# Mutating an antibody Fv against DNA topoisomerase IV

The binder covers a surface of β-strands and adjoining loops on DNA topoisomerase IV from Flavobacteriaceae, where aromatic and aliphatic side chains lie among polar and charged ones. All structures and binding outcomes here are computed rather than measured.

Target sequence, possibly a single domain: MSFKEGHFKTYLGERKDSSNLYRTKDLQIEYYRNQTDTFHIHWISNFEYELLKVNPKSKLDSIPFKVRITAIKNNYYKFRGAYQGSDFIQTGTTHIIQE

Starting Fv: VH: EVQLQQSGPELVKPGASVKMSCKASGYTFTLFEMHWVKQKPGQGLEWIGYIDPADGYIKYNEKFKGKATLTSDKSSSTAYMELSSLTSEDSAVYYCARGLSFAYWGQGTLVTVSA VL: DIVMTQSPATLSVTPGDRVSLSCRASQSIYILLHWYRQKSHESPRLLIKYSTKLHSGIPSRFSGSGSGSDFTLSINSVEPEDVGVYYCQNVNYLSWTFGSGTKLEIK

Computed backbone of the complex, before any changes:
């Protein structure tokens, strides 16, 4: 199984709720409650990728969000992410979901 | 094999309520939202709402707020929809469908509202 | 809410024809659109996800295209079992709106 395409759930920080992700070769579509966001996804390596919102609504949306995978397990990975130039670091986990 | 088994047809009077079920099997119930869709005879599909069994979050189509009530029971892997204050406009087939892809649908529950 | 407009309402074809079914969204939904076929007395069947992705088990004669507000479902060579009503669906969480459907008939 691959982390580059398919259906995933992402948990941010220590939160107990999750977002649903649908990931293709070049897109990541995210669903959280009544929000849908679509990103271009660009893999820099097997452990690093960038997200850039397809339809930005703010200046922050126009800045790439860089994600580094910090640990990989059988069906999930841990990550650290940040907008380019930002001090804020978002951590979380992303889990493979079998449809 | 993923299956969604819906409860049988209902013949009900105007003003009453009806509660129907959608029993899921073949997958982890809490990993997927359950959506409900209405189809009047000979007509198109109308989205009602969904429930996320993991945390109980519910989103309704505004048109169905006050008409439909969605619940679920994790222990039986069953989603429920209750329709209240029934009128002839509520006569339809009601489907459950597993989100996000809607690849799996129940067989539908026919509700007939008749005086 | 997003209105999904399908055309034509009914399409009569001969087996082997190449056909195209149209779906227009009242505002941009990028690629957030699914296609379904519903045969008489059956539940809808998912054909295409996210405008272009063929669902597992669906024949390769089906394909989807489009982004933004204009979408097309194509059937390369219609077969008799393709009779039914075809629905597009907005899958944006703002609404989960279906189109009115296109009925495909065999002459």
């Amino acid at each position: 199984m691959s982390f580059k395409e398919g259906h995933f759930k992402t948990y941010l920080g220590e939160r107990k709720d999750s977002s649903n992700l649908y990931r293709t070769k070049d897109l990541q579509i995210e669903y959280y409650r009544n929000q849908t966001d679509t990103f271009h996804i660009h893999w820099i390596s097997n452990f690093e990728y960038e997200l850039l919102k397809v339809n930005p609504k703010s200046k922050l949306d126009s800045i790439p969000f860089k994600v580094r995978i910090t640990a990989i397990k059988n069906n999930y990975y841990k990550f650290r992410g940040a907008y380019q130039g930002s001090d804020f670091i978002q951590t979380g986990t992303t889990h493979i979901i079998q449809e | 094999e993923v299956q969604l088994q819906q409860s049988g047809p209902e013949l009900v009077k105007p003003g009453a309520s009806v509660k129907m079920s959608c029993k899921a099997s073949g997958y982890t119930f809490t990993l997927f939202e359950m959506h409900w869709v209405k189809q009047k005879p000979g007509q198109g599909l109308e989205w009602i709402g969904y429930i996320d069994p993991a945390d109980g979050y519910i989103k309704y189509n505004e048109k169905f707020k006050g008409k439909a009530t969605l619940t679920s029971d994790k222990s039986s892997s069953t989603a429920y929809m209750e329709l209240s204050s029934l009128t002839s406009e509520d006569s339809a087939v009601y489907y459950c469908a597993r989100g996000l892809s809607f690849a799996y649908w129940g067989q539908g529950t026919l509700v007939t509202v008749s005086a | 809410d997003i209105v999904m407009t399908q055309s034509p309402a009914t399409l009569s074809v001969t087996p082997g024809d190449r056909v195209s079914l149209s779906c227009r969204a009242s505002q941009s939904i990028y690629i957030l659109l699914h296609w379904y076929r519903q045969k008489s007395h059956e539940s809808p069947r998912l054909l295409i996800k996210y405008s272009t992705k063929l669902h597992s088990g669906i024949p390769s004669r089906f394909s989807g295209s489009g982004s933004g507000s204009d979408f097309t479902l194509s059937i390369n060579s219609v077969e008799p079992e393709d009779v039914g009503v075809y629905y597009c669906q907005n899958v944006n969480y703002l609404s989960w709106t279906f189109g009115s459907g296109t009925k495909l008939e065999i002459k």

Binder residues are marked HC (heavy chain) or LC (light chain), and unmarked residues belong to the target. Numbering is sequential along each chain. Each round is compared with the current lead, initially the starting Fv.

## Round 1: HC L31I and HC E33D

In CDR-H1, HC Leu31 rests against Lys9 and Ile97, while HC Glu33 grazes Asn20. Together, the mutations are predicted to diminish binding and are dropped. HC Ile31 keeps both neighbors and adds a backbone hydrogen bond to Lys9, but HC Asp33 has no steady partner. Tyr31 loses contacts with HC Leu100 and LC Tyr50, which may explain the decline.

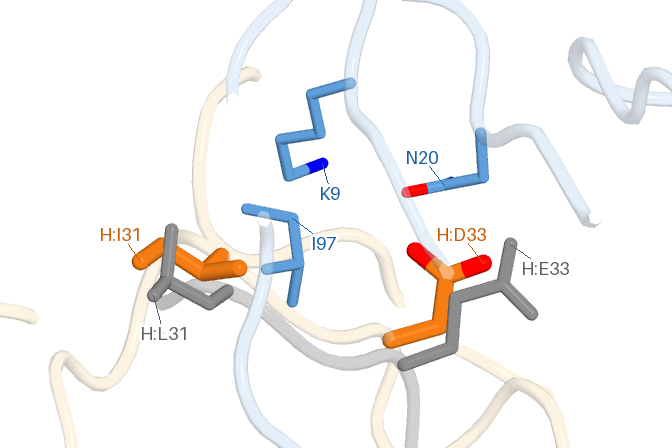
HC L31I and HC E33D near Lys9, Asn20 and Ile97, with old side chains gray, new ones orange and target residues blue. Only one of the repeated predictions is pictured each time, with dashes for its possible hydrogen bonds; only those that persist from model to model count as bonds in the text.

## Round 2: HC Y57D and LC N92L

HC Tyr57 in CDR-H2 lies against Arg33, and LC Asn92 in CDR-L3 brushes Thr36. Computed binding goes down sharply, so neither mutation is kept. The model cannot place this variant reliably, leaving no contacts to interpret.

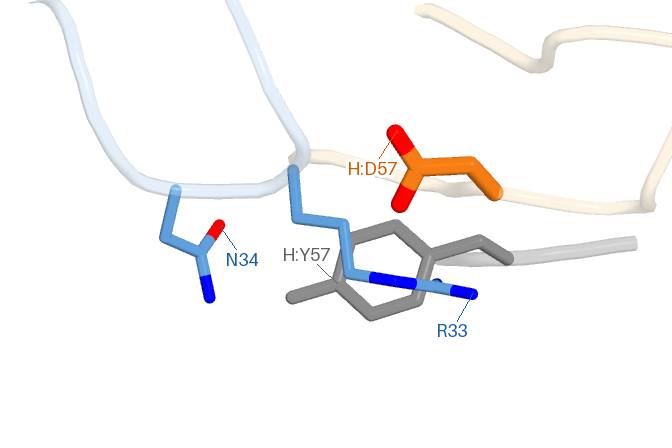
HC Y57D with Arg33 and Asn34.

## Round 3: HC D55Y and HC S101L

HC Asp55 forms a salt bridge with Arg33, and HC Ser101 in CDR-H3 hydrogen-bonds to Glu99. Predicted binding is essentially unchanged, and the lead stands. HC Tyr55 contacts Lys16 and Asp17, hydrogen-bonding to the Lys16 backbone, while HC Leu101 leans on Glu99. These contacts and a new HC Arg98 salt bridge to Glu99 may offset the lost polar bonds.

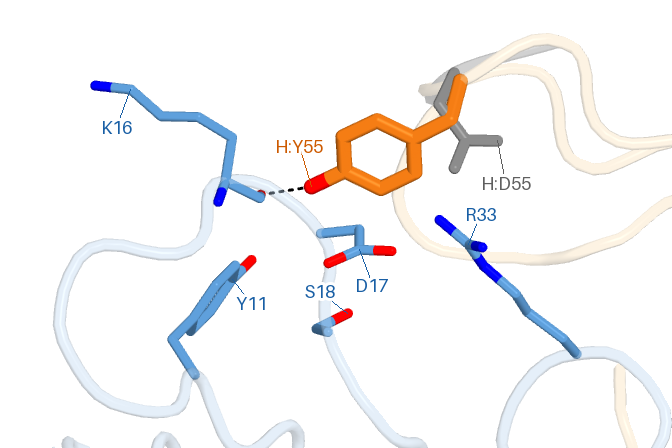
HC D55Y with Lys16, Asp17 and Arg33.

## Round 4: HC F32N

The ring of HC Phe32 sits against His7, Ile97 and Glu99. With asparagine there, the Fv is expected to be a much weaker binder, and the mutation is rejected. HC Asn32 only skims Ile97, and HC Tyr50 loses its hydrogen bond to the Arg33 backbone. A small polar amide probably cannot replace the ring's broad surface.

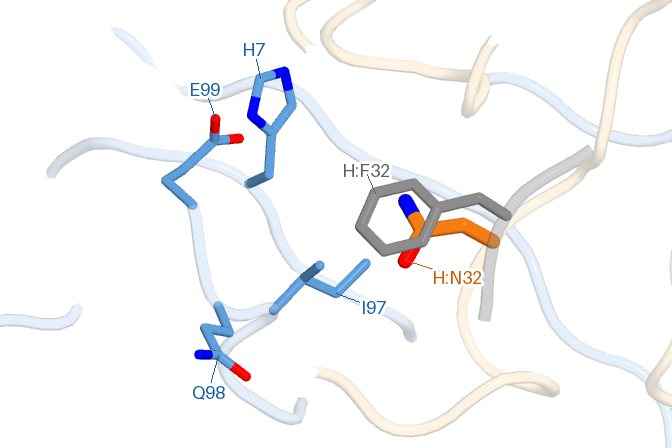
HC F32N with His7, Ile97, Gln98 and Glu99.

## Round 5: HC E33Q and LC Y30I

HC Glu33 makes marginal contact with Asn20, and LC Tyr30 in CDR-L1 covers Leu27, Thr38 and Val54. This pair is predicted to boost binding and becomes the current lead. LC Ile30 retains Thr38 and Val54, HC Gln33 has no steady contact, and HC Arg98 gains a salt bridge to Glu99. Isoleucine may suit this largely nonpolar patch, or removing a charge may help; the effects are not separated.

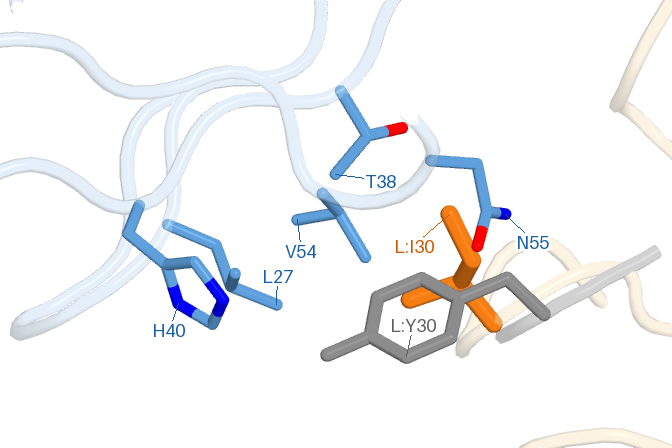
LC Y30I with Leu27, Thr38 and Val54.

## Round 6: HC F32L and LC Y50F

HC Phe32 now contacts Ile97, while LC Tyr50 in CDR-L2 meets Tyr22 and Ile29. Computed binding goes down, and the pair is discarded. LC Phe50 keeps its neighbors and adds Tyr31, whereas HC Leu32 leaves Ile97 and only brushes His7 and Asn20. Loss of the heavy-chain ring is the likelier cause, in line with round 4.

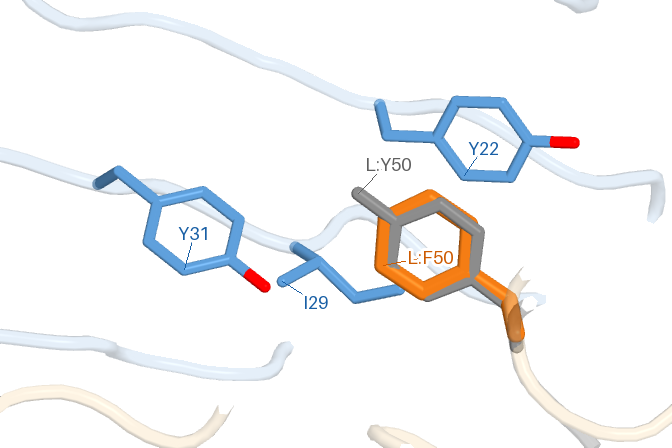
LC Y50F with Tyr22, Ile29 and Tyr31.

## Round 7: HC S101V

HC Ser101 hydrogen-bonds to Glu99. Valine leaves predicted binding about level and is not adopted. It only grazes His7 and Glu99, and the HC Arg98 salt bridge disappears. New contacts from LC Tyr50 to His7 and LC Leu94 to Gln35 may compensate.

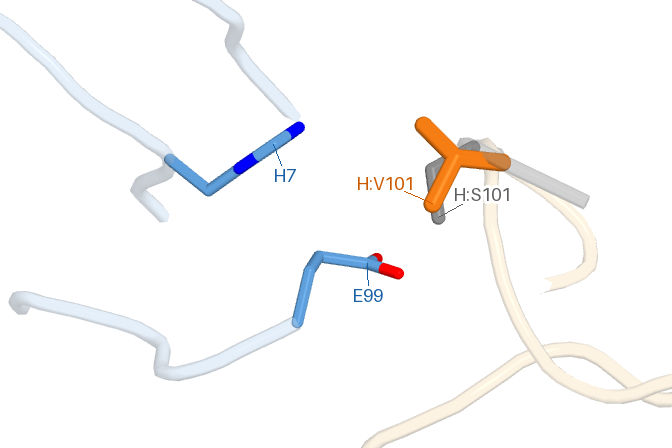
HC S101V with His7 and Glu99.

## Round 8: LC I30Y and LC N92Y

LC Ile30 touches Thr38 and Val54, and LC Asn92 lies at the fringe of Thr36. The variant is expected to bind about as well as the current lead, which remains. LC Tyr30 keeps only Val54, while LC Tyr92 rests on Thr36 and forms a backbone hydrogen bond to it. Either the changes cancel or isoleucine contributed little in round 5.

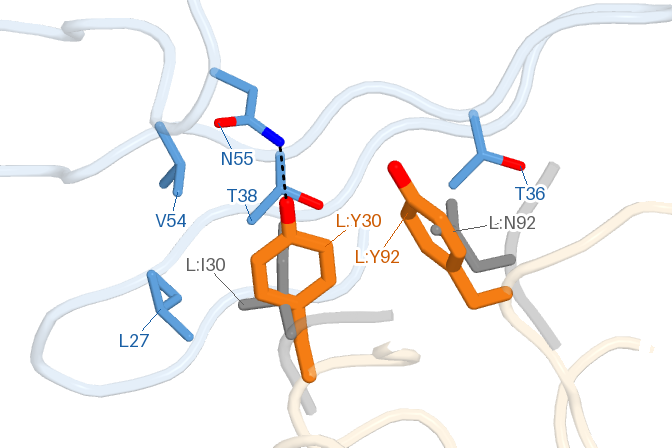
LC I30Y and LC N92Y with Thr36, Thr38 and Val54.

## Round 9: HC L31I and LC L32P

HC Leu31 contacts Lys9 and Ile97, with a backbone hydrogen bond to Lys9; LC Leu32 in CDR-L1 abuts Ile29. The combination is predicted to diminish binding and is set aside. HC Ile31 preserves its contacts, but LC Pro32 hardly reaches Ile29, and LC Val91 loses its backbone hydrogen bond to Tyr31. Proline's constrained backbone may disturb the light-chain loops.

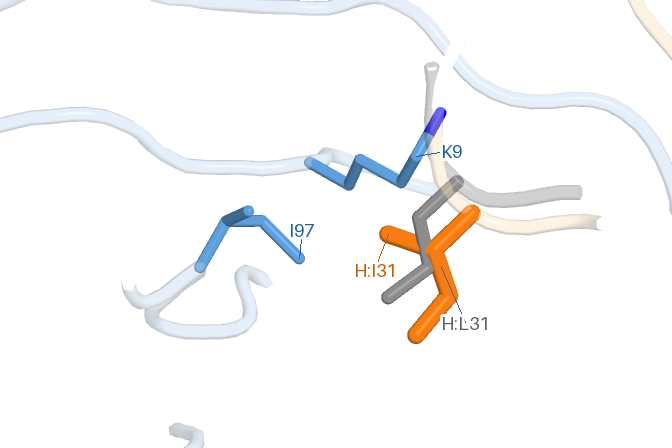
HC L31I with Lys9 and Ile97.

## Round 10: HC K59S

HC Lys59 in CDR-H2 lies against Asn34. With serine, computed binding goes up, and this variant becomes the current lead. HC Ser59 hydrogen-bonds to Asn34, suggesting that a short hydroxyl side chain suits this exposed amide better than a long, flexible cation.

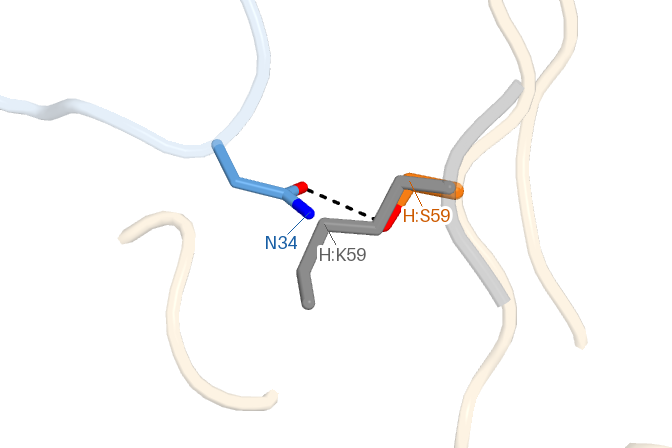
HC K59S with Asn34.

## Round 11: HC L31I and HC S101V

HC Leu31 engages Lys9 through side chain and backbone, and HC Ser101 bonds to Glu99. The double mutant is expected to be a weaker binder and is not retained. HC Ile31 adds Ile97, but HC Val101 has no steady contact, and light-chain contacts with Val54 and Ile29 lapse. Valine was tolerated in round 7, so the cost may depend on the combination or the newer lead.

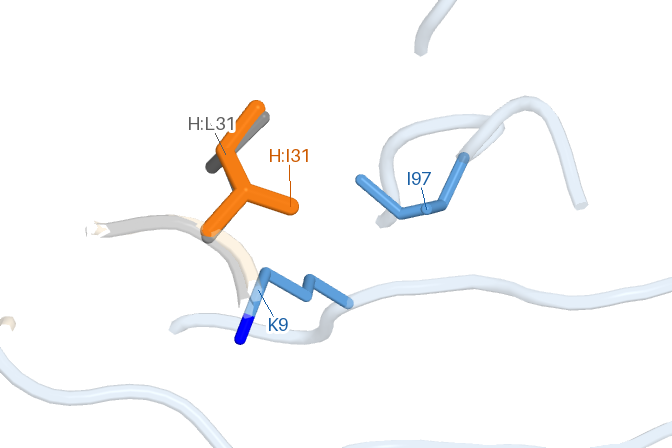
HC L31I beside Lys9 and Ile97.

## Round 12: LC L32G

LC Leu32 sits against Ile29. Glycine is predicted to diminish binding greatly and is rejected. LC Gly32 makes no steady contact, the pose shifts, and the heavy chain loses hydrogen bonds to Lys9 and Arg33. Having no side chain may leave CDR-L1 too flexible to hold the Fv's orientation.

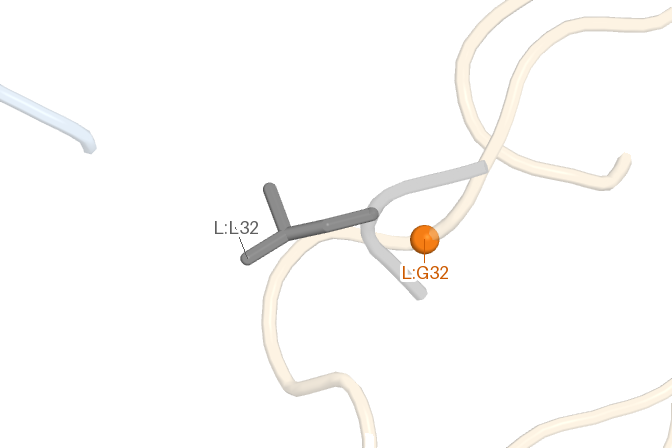
LC L32G, with the old binder superimposed on the new pose and no target residue close enough to draw.

## Round 13: HC L31I

HC Leu31, which contacts and hydrogen-bonds to Lys9, is now mutated alone. Computed binding holds steady, and the lead is unchanged. HC Ile31 keeps the backbone bond while its side chain trades Lys9 for Ile97. The isomers appear interchangeable, which points to the partner mutations or the combinations in rounds 1, 9 and 11.

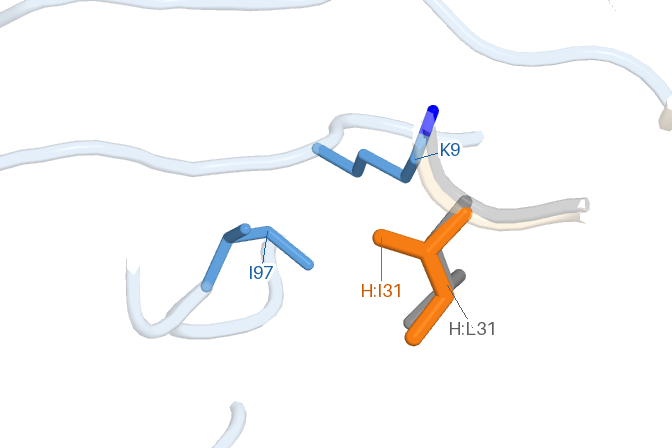
HC L31I next to Lys9 and Ile97.

## Round 14: HC L100I

HC Leu100 in CDR-H3 nestles against Asn20 and Tyr31. Isoleucine makes no appreciable difference to predicted binding, so the lead stays. It touches the same residues, suggesting that this site accepts either branching pattern.

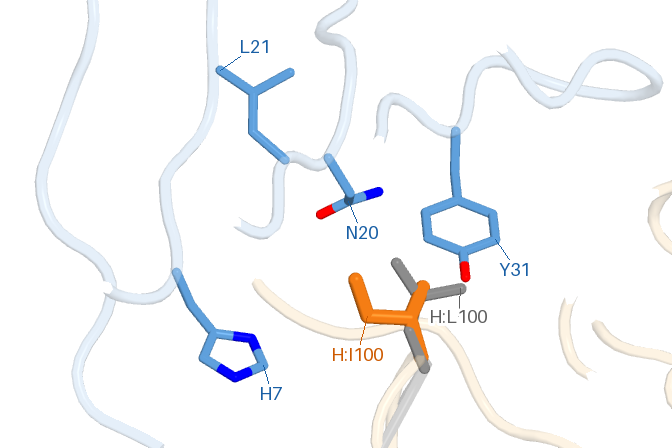
HC L100I with His7, Asn20 and Tyr31.

## Round 15: LC Y50F and LC K53W

LC Tyr50 contacts Tyr22 and Ile29, and nearby LC Lys53 skims Tyr22. An equally strong binder is expected, and neither mutation is carried forward. LC Phe50 adds Tyr31, and LC Trp53 spreads over Tyr22 and Thr24. The extra contact brings no net gain, but the LC Tyr50 hydroxyl seems dispensable here.

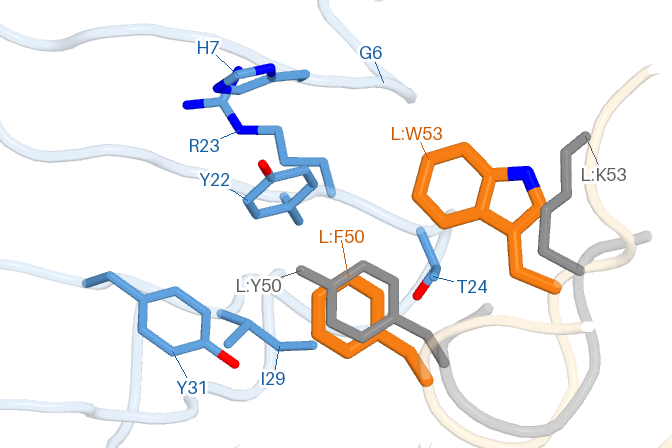
LC Y50F and LC K53W with Tyr22, Thr24, Ile29 and Tyr31.

## Round 16: HC Y57I and LC Y50L

HC Tyr57 lies along Arg33 and Asn34, hydrogen-bonding to the latter, while LC Tyr50 meets Tyr22 and Ile29. Computed binding goes down steeply, and both mutations are dropped. LC Leu50 keeps its neighbors, but HC Ile57 loses Asn34, and the salt bridge between HC Asp55 and Arg33 breaks. Disruption around Arg33 is a plausible cause, although either ring could matter.

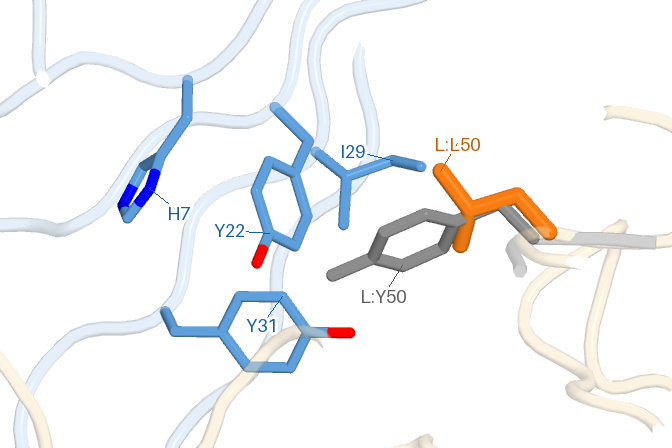
LC Y50L with Tyr22, Ile29 and Tyr31.

## Round 17: HC Y57D and LC I30V

HC Tyr57 engages Arg33 and Asn34, and LC Ile30 covers Thr38 and Val54. These mutations are predicted to diminish binding and are not kept. HC Asp57 forms a salt bridge with Arg33 but gives up Asn34, while the shorter LC Val30 only brushes Leu27 and Thr38. The new charge pair apparently cannot repay the contact lost at both sites.

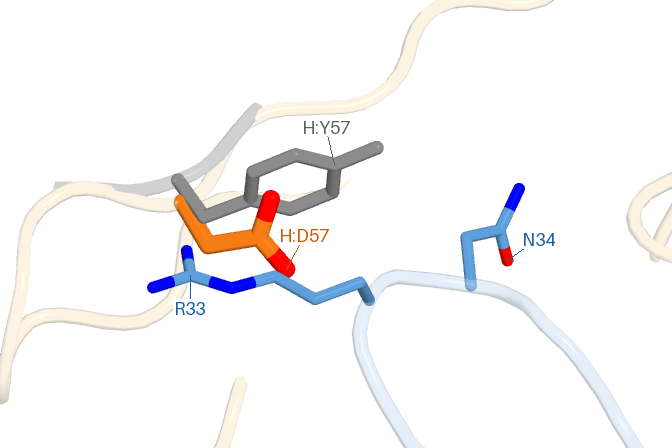
HC Y57D beside Arg33 and Asn34.

## Round 18: HC L100I and LC L32S

HC Leu100 contacts Asn20 and Tyr31, and LC Leu32 contacts Ile29. The result is expected to be a stronger binder and becomes the current lead. HC Ile100 adds His7, while LC Ser32 only grazes Ile29 and Tyr31. LC Tyr50 gains a hydrogen bond to Tyr31, and HC Ser101 gains a backbone bond to Glu99.

Because HC L100I alone was neutral, the gain probably comes from serine or the pairing. Serine may make room for neighboring residues without glycine's flexibility or proline's constraint.

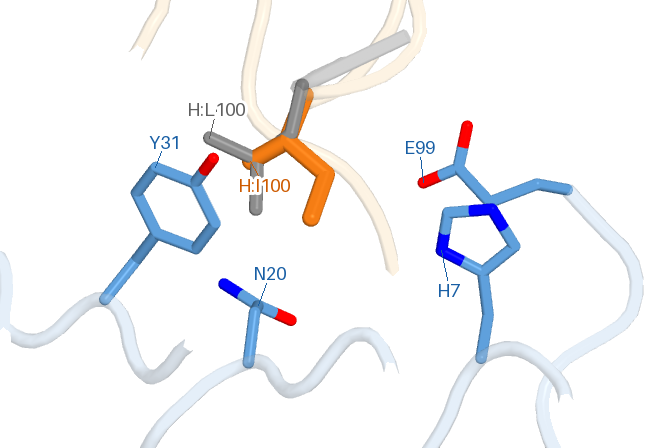
HC L100I with His7, Asn20, Tyr31 and Glu99.

## What the predictions favor at this surface

The best design carries HC E33Q, K59S and L100I with LC Y30I and L32S. Its interface is modelled with confidence, and it is expected to be a much stronger binder than the starting Fv.

Final Fv: VH: EVQLQQSGPELVKPGASVKMSCKASGYTFTLFQMHWVKQKPGQGLEWIGYIDPADGYISYNEKFKGKATLTSDKSSSTAYMELSSLTSEDSAVYYCARGISFAYWGQGTLVTVSA VL: DIVMTQSPATLSVTPGDRVSLSCRASQSIIISLHWYRQKSHESPRLLIKYSTKLHSGIPSRFSGSGSGSDFTLSINSVEPEDVGVYYCQNVNYLSWTFGSGTKLEIK

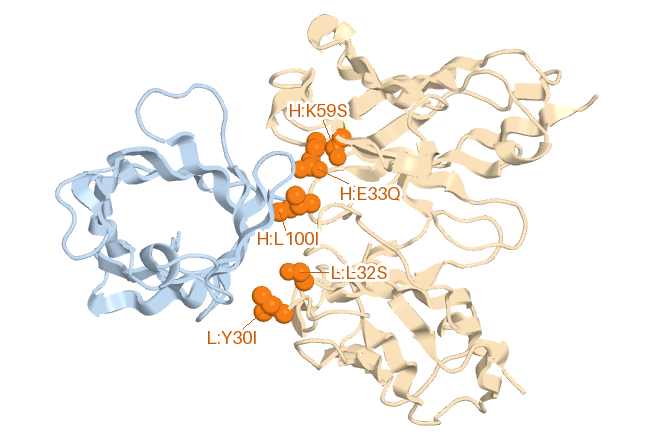
The final complex, with the target pale blue, the binder pale orange and side chains that differ from the start as orange spheres.

On the strands, the predictions favor aromatic and aliphatic cover. Tyr31 is surrounded by HC Ile100, LC Tyr50 and LC Trp96, and hydrogen-bonds to the LC Val91 backbone. Tyr22 and Ile29 appear to suit a ring at LC position 50, and Thr38 and Val54 accommodate LC Ile30. Leucine or isoleucine serves at HC positions 31 and 100.

The Arg33–Asn34 loop favors polar partners: HC Asp55 for the charge, HC Tyr50 for the backbone, and HC Tyr57 and HC Ser59 for Asn34. The stretch from Ile97 to Glu99 favors the ring of HC Phe32, with HC Ser101 bonding to Glu99.

The predictions argue against losing the ring at HC position 32 or replacing HC Tyr57, though the latter was only mutated in pairs. At LC position 32 they favor serine, at least alongside HC Ile100, and disfavor glycine and probably proline.